# A minibinder on the strands of a Saprospira esterase

The binder covers a patch of β-strands and adjoining loops on an esterase from Saprospira, of which the sequence here may be a single domain. Leucines and tyrosines lie on this surface among polar and charged side chains.

Target sequence: MRVKLPLAKRYPFETPLSIRVNDLNYGNHLSNDRFLTLAHEARMRFFALLGYKETDFAGEDLIMSDAAQMFLAEGFWGQEIVIQIAVGDIYSLGFDLHYRFLRPEDQQEMARIKTALLCYNYQAKKLVRLPKEAAEKLEKYQGF

Starting minibinder, 68 residues: MFRYYIDKDGELADEGELDAKNWEEARKEAVEAAKAYGPDPKLFVSQDQPQAQRIYSDGMVVHNANEQ

The predicted pose of the binder on its target:
Amino acid sequence: MRVKLPLAKRYPFETPLSIRVNDLNYGNHLSNDRFLTLAHEARMRFFALLGYKETDFAGEDLIMSDAAQMFLAEGFWGQEIVIQIAVGDIYSLGFDLHYRFLRPEDQQEMARIKTALLCYNYQAKKLVRLPKEAAEKLEKYQGF
Amino acid sequence: MFRYYIDKDGELADEGELDAKNWEEARKEAVEAAKAYGPDPKLFVSQDQPQAQRIYSDGMVVHNANEQ
């Protein structure tokens, strides 16, 4: 099965990041598994902009149910990148985030990533509803 | 213990406990429960541990990615 991720119409949030030595494989390329790690950093910055943490997302904890990645171009040590985020679907238990990795010098698209994030209550040991406050904030950053 | 959750058009239309003993059984039971809600509901399964999966209509399941 081939992974296909749509390009959002807009990406309301973006953040710059630098590729570090720990992000490289032996060939001095950004390792494919490191894209999710970089997406995680960008996601935490986005949540902080909303006033939230993954462990206090309007009072709930978040877990990830799934992720998908498209790798489009390689990254190298010393490069700056920009990670753009658009909120995708917002549903009763959580929401999707779409990430676009760009090389700003030539606007080369490096990767697209989607993560699905769900609200989980550790005491009740179950998924719980995304708080209305959080859904309203997320709607302002939808890009589809 | 496993639980299922059905989101239809942005609303949590159903949820419940499953008798399943493992993820394979839980996914099969959840798919069966979702049949009452027509095409393309969003279907989720969770466990007593902080792990959850979304079951897509094409049968593809992407494993829970624990980032920590």

Nothing here is measured in an experiment; structures and binding effects alike are computed predictions.

Each variant makes one or two swaps in the incumbent, the best design so far, which at first is the starting sequence. Swaps always refer to binder residues.

## The first two strands and their turn

The first variant pairs Y5→K with P50→E. In the binder's first strand, Y5 rests against target L93, K126 and L127 and hydrogen-bonds to the L127 backbone, while loop residue P50 lies against target Y120 and Y122. It would seem that the pair leaves predicted affinity far lower. No reliable bound arrangement emerges, and the loss cannot be divided between the swaps.

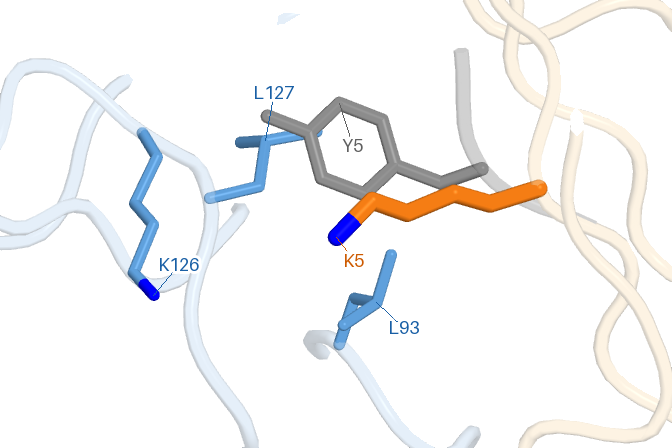
Y5→K beside target L93, K126 and L127, with the old side chain gray, the new one orange and target residues blue. The close-ups each come from a single predicted structure, whose polar contacts are dashed; the discussion ignores those that don't recur across predictions.

Y5→N replaces the same tyrosine, and E15→A replaces a second-strand glutamate that forms a salt bridge with target K126. The computed call: worse. N5 reaches only target L93, and A15 has no lasting contact, so either loss could be responsible.

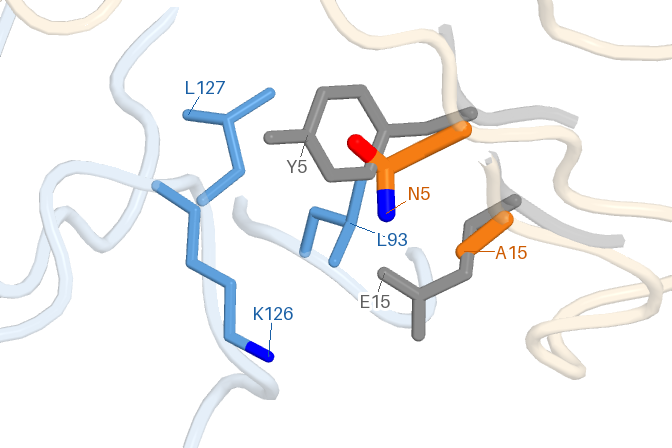
Y5→N and E15→A with target L93, K126 and L127.

G10→F puts a ring in the turn, where glycine only grazes target S92. This binder is predicted to stick less well than the incumbent. F10 does reach target I90 and Y91, but the turn may need glycine's backbone freedom more than extra contact.

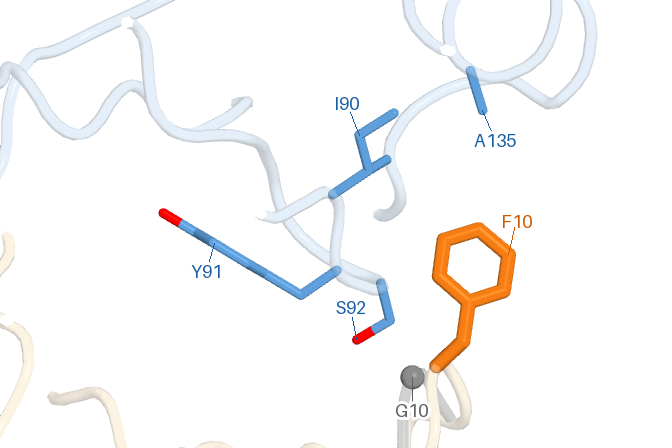
G10→F with target I90, Y91, S92 and A135.

Y5→D puts a short acid where tyrosine meets target L93, K126 and L127. Predicted affinity comes out far lower. The binder finds no dependable placement, plausibly because a carboxylate is costly to bury against leucines.

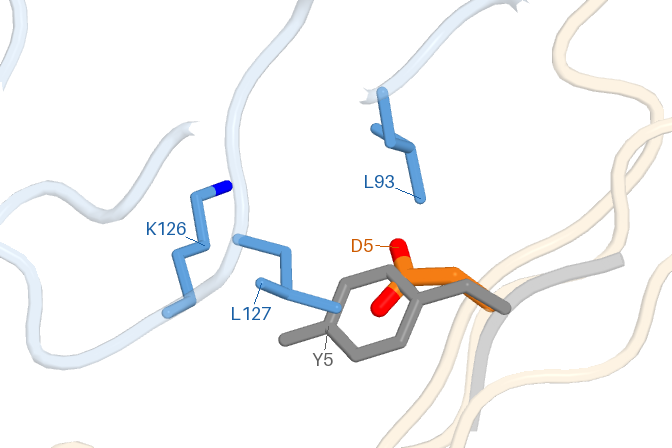
Y5→D with target L93, K126 and L127.

## Around target Y91, S92 and L93

F44→V shrinks a third-strand residue that nestles against target Y91, L93 and L118. The modelled call: worse. V44 touches target L93 and L127 but misses Y91 and L118. Binder R54 gains a salt bridge to target D89, apparently too little to make up for the missing ring.

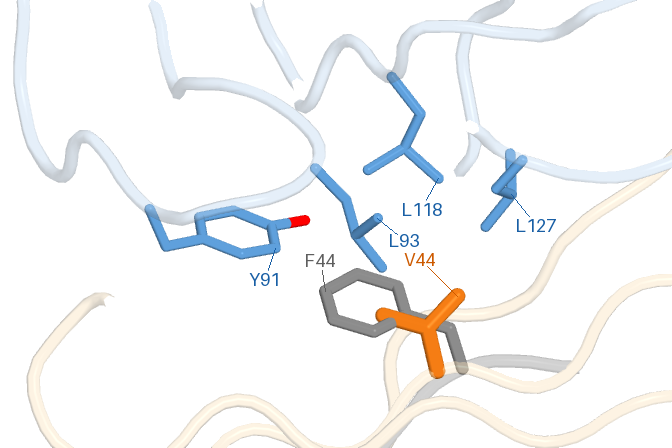
F44→V with target Y91, L93, L118 and L127.

D7→E lengthens a first-strand acid that hydrogen-bonds to both the backbone and side chain of target S92. The resulting binder is expected to hold less well than the incumbent. E7 keeps these bonds and leans on target Y91 and S92, although binder Q49 loses its backbone bond to target Y120. The local contacts do not explain the drop.

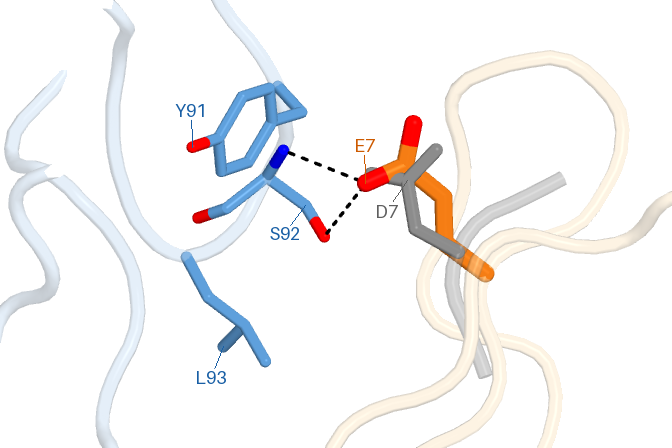
D7→E with target Y91, S92 and L93.

D7→T changes that same partner of target S92, alongside V62→Y at a loop residue resting on target D66. Together they appear to lower predicted affinity. T7 meets target L93 without bonding to S92, and Y62 merely skims the surface. Binder G10 and L12 pick up backbone bonds to target S92, but binder Q47 and D48 lose theirs to target Y120, perhaps a poor exchange.

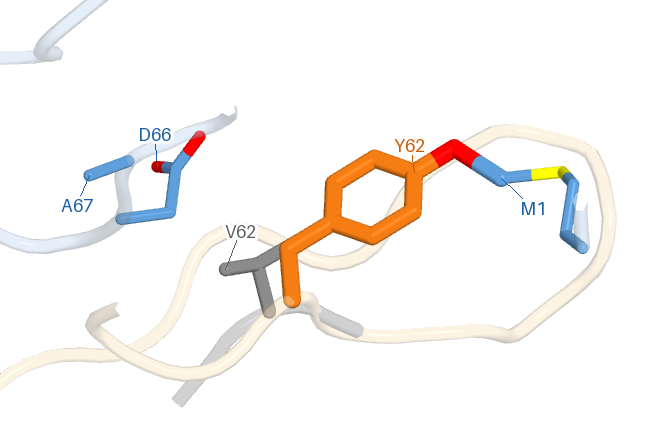
V62→Y with target M1, D66 and A67.

Y5→K now comes alone, replacing the ring that lies on target L93, K126 and L127. The predicted call: worse. Lysine still touches both leucines but loses the backbone hydrogen bond and the K126 contact. The fall is larger when P50→E accompanies it, which suggests that the proline swap adds harm in that pairing.

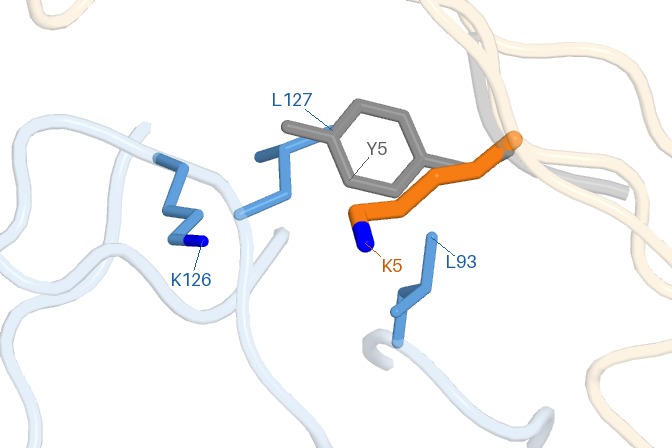
Y5→K with target L93, K126 and L127.

## The fourth strand and nearby loops

Q51→N shortens a loop residue that only brushes target I63. The binder bearing it is predicted to stick better than the starting design and becomes the incumbent. N51 still just brushes I63, while binder S46 loses contact with target L127 and binder D48 loses its backbone bond to target Y120. The contacts offer no explanation for the gain.

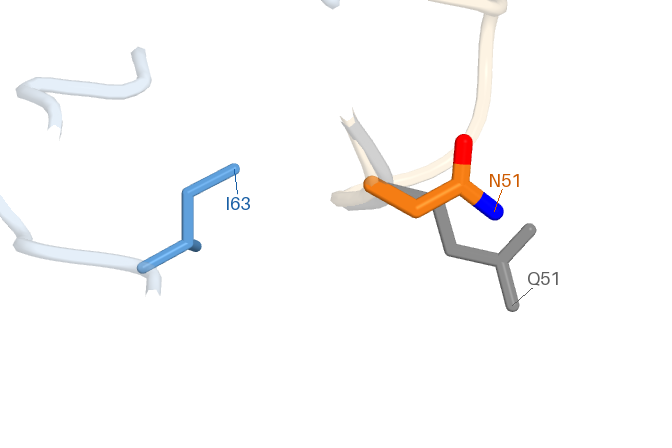
Q51→N with target I63.

A52→Q enlarges a fourth-strand residue sitting on target L127, and H63→Y replaces a loop residue lying against target D66. It would seem that these leave computed affinity far lower. The binder shifts, neither new residue holds a contact, and binder P50 leaves target Y120 and Y122. Added bulk at either site may prevent the original seating.

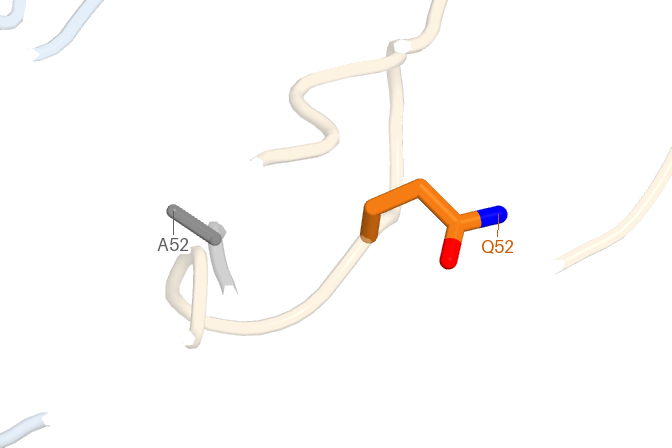
A52→Q, with the old binder laid onto the new pose and no target residue near enough to draw.

## Facing target K126 to R129

E11→Q neutralizes a second-strand residue that, in the incumbent, forms a salt bridge with target R129. The computed call: no real difference, so the swap is not kept. Q11 only grazes target S92. The bridge probably contributes little, as is common where water competes for charges.

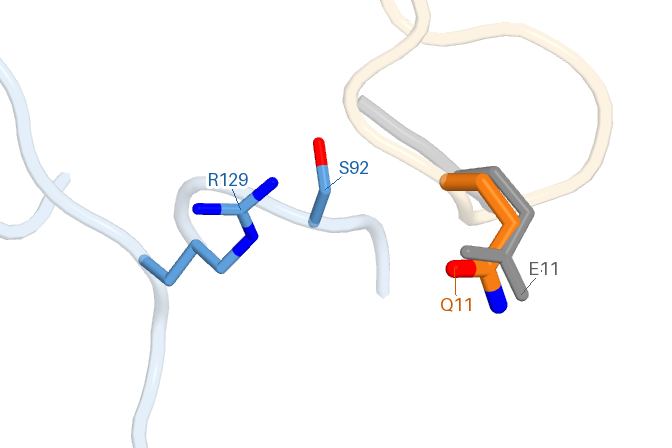
E11→Q with target S92 and R129.

R3→G removes a first-strand arginine that lies against target K126 despite their shared positive charge. This variant is predicted to bind less well than the incumbent. G3 has no stable contact. Lost packing, or glycine's poor fit to a strand, may outweigh any relief from repulsion.

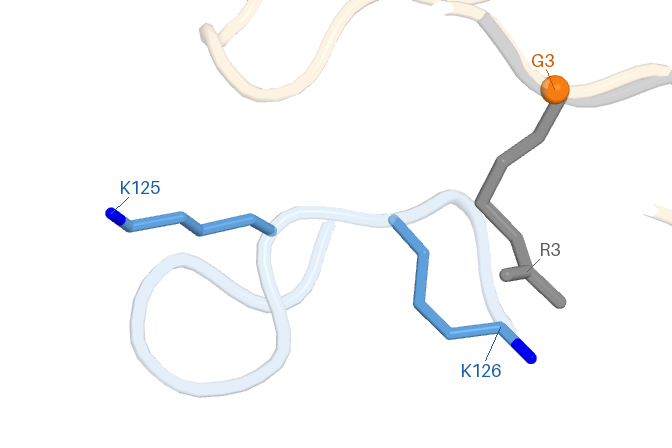
R3→G with target K125 and K126.

Y5→L offers target L93, K126 and L127 an aliphatic side chain in place of tyrosine. Modelled affinity ends up far lower. L5 touches both leucines but makes no hydrogen bond, and binder R3 and E15 lose their packing and salt bridge, respectively, with target K126. Hydrophobicity alone seems insufficient, and tyrosine may also organize its neighbours.

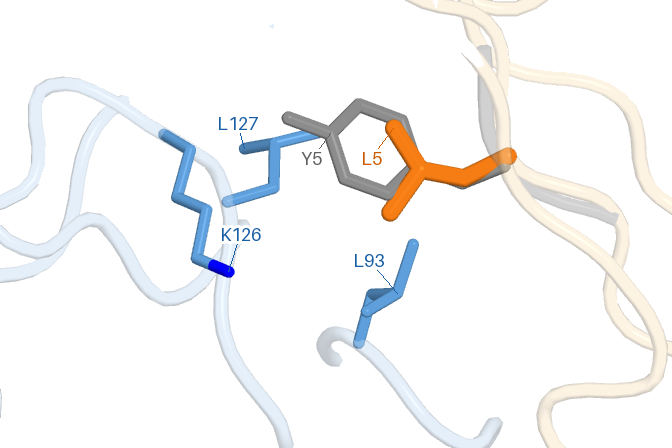
Y5→L with target L93, K126 and L127.

## The tail, the loops and the third strand

Q68→E makes the binder's last residue, which rests on target K4, acidic. The predicted call: about the same, and the incumbent stays. E68 holds no steady contact, suggesting that this end of the chain matters little.

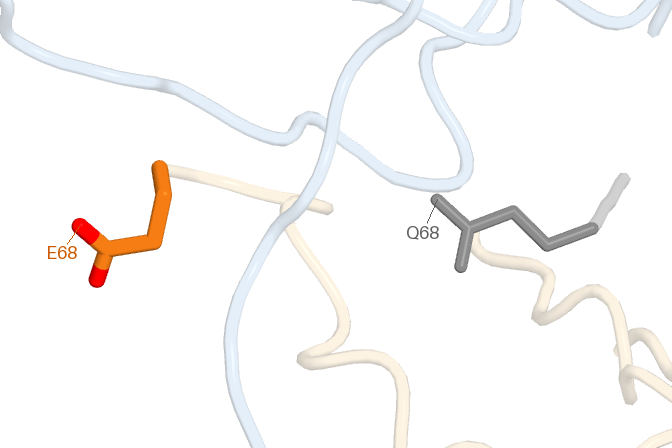
Q68→E, with the old binder laid onto the new pose and no target residue within drawing range.

Q47→D alters a loop residue that now only skims target Y120 and K125. The binder bearing it is expected to stick better and becomes the incumbent, with N51 retained. D47 itself just grazes target Y120. Binder S46 gains contact with target L127 and binder P50 with target I63, while binder F44 and A52 lose L127 and binder Q49 loses its bond to Y120. The benefit may come indirectly, from a resettled loop.

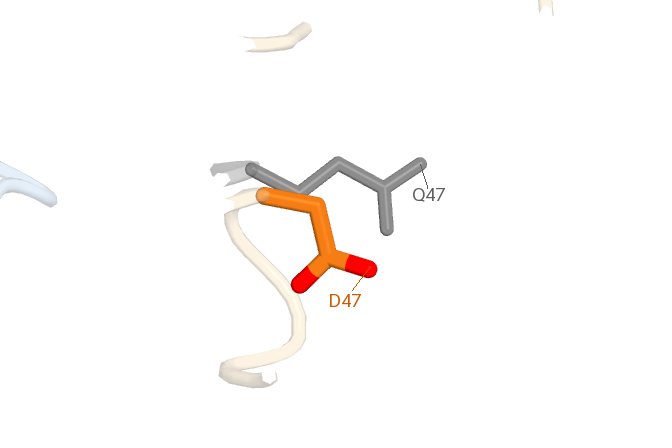
Q47→D, with no target residue close enough to draw.

E15→Q neutralizes the salt-bridge partner of target K126, and Q68→H changes a terminus that now has no regular contact. The pair seems to leave predicted affinity where it was and is not carried forward. Q15 only brushes K126 and H68 stays free, so this bridge also looks dispensable, unless the swaps offset each other.

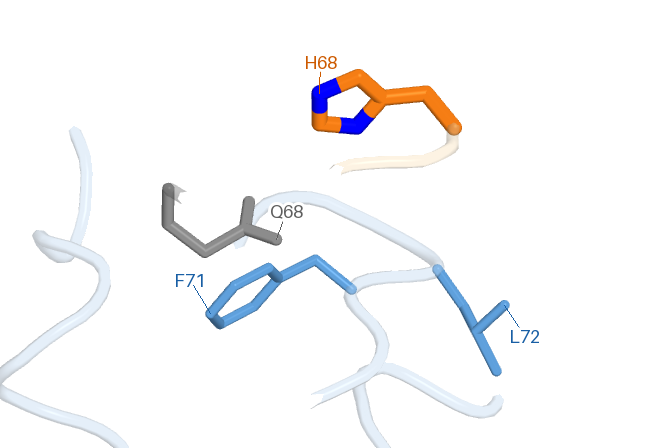
Q68→H with target F71 and L72, the old binder laid onto the new pose.

Y56→L and H63→N change two loop residues in glancing contact, Y56 with target D66 and K114, and H63 with target D66 and A67. The computed call: better, and both join the incumbent. L56 makes no lasting contact, whereas N63 forms a backbone-to-backbone hydrogen bond with target A67 and rests on target A68. Binder R54 also no longer sits near the like charge of target K114. Either effect could help, and neither swap can be credited alone.

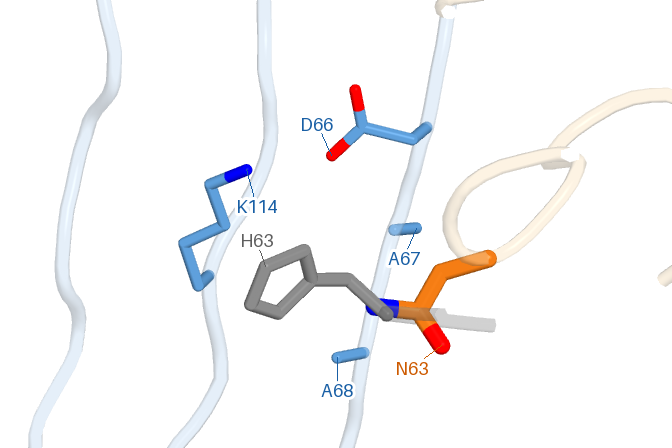
H63→N with target D66, A67, A68 and K114.

K42→N shortens a third-strand lysine that lies along target Y91. This binder is predicted to hold less well than the incumbent. N42 hardly reaches the ring, suggesting that lysine's long hydrocarbon stem matters. Binder R54 gains salt bridges to target D66 and D96 and a hydrogen bond to Y91, without rescuing the variant.

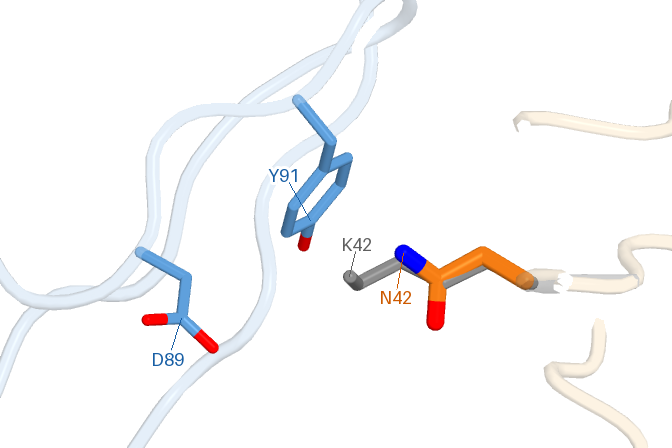
K42→N with target D89 and Y91.

## The whole interface

The best design carries Q47→D, Q51→N, Y56→L and H63→N, and is predicted to bind far better than the start.

Final sequence: MFRYYIDKDGELADEGELDAKNWEEARKEAVEAAKAYGPDPKLFVSDDQPNAQRILSDGMVVNNANEQ

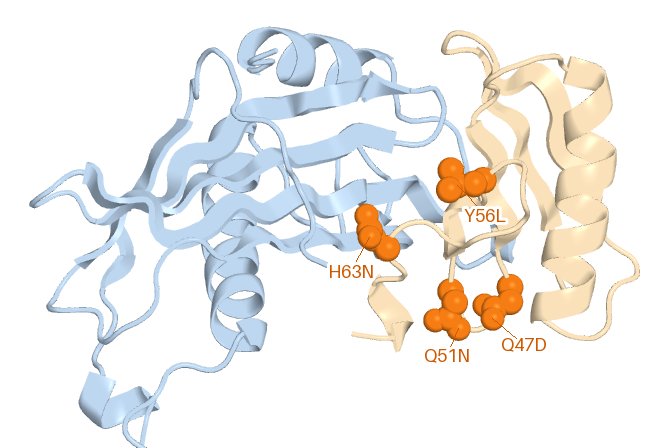
The final complex, with the target pale blue, the binder pale orange and side chains that differ from the start as orange spheres.

The predictions favor an aromatic centre on the binder. Y5 covers target L93, K126 and L127 while bonding to the target backbone, and F44 spans target Y91, L93 and L118. Around them, they favor aspartate at binder position 7 for target S92, long side chains at 3 and 42 for target K126 and Y91, and glycine at 10. Proline at 50, against target Y120 and Y122, also looks worth keeping, though the evidence comes from a paired swap.

In the binder's loops, the predictions prefer short polar residues at 47 and 51, and L56 together with N63, whose backbone pairs with target A67. The salt bridges from binder E11 and E15 seem optional, as does the identity of residue 68.

They disfavor trading either central ring for a smaller or charged side chain of the kinds tried, shortening the residues at 3 and 42, and enlarging 52 and 63 together. Extra contacts alone are a poor guide, since several variants gain hydrogen bonds or salt bridges and still lose predicted affinity.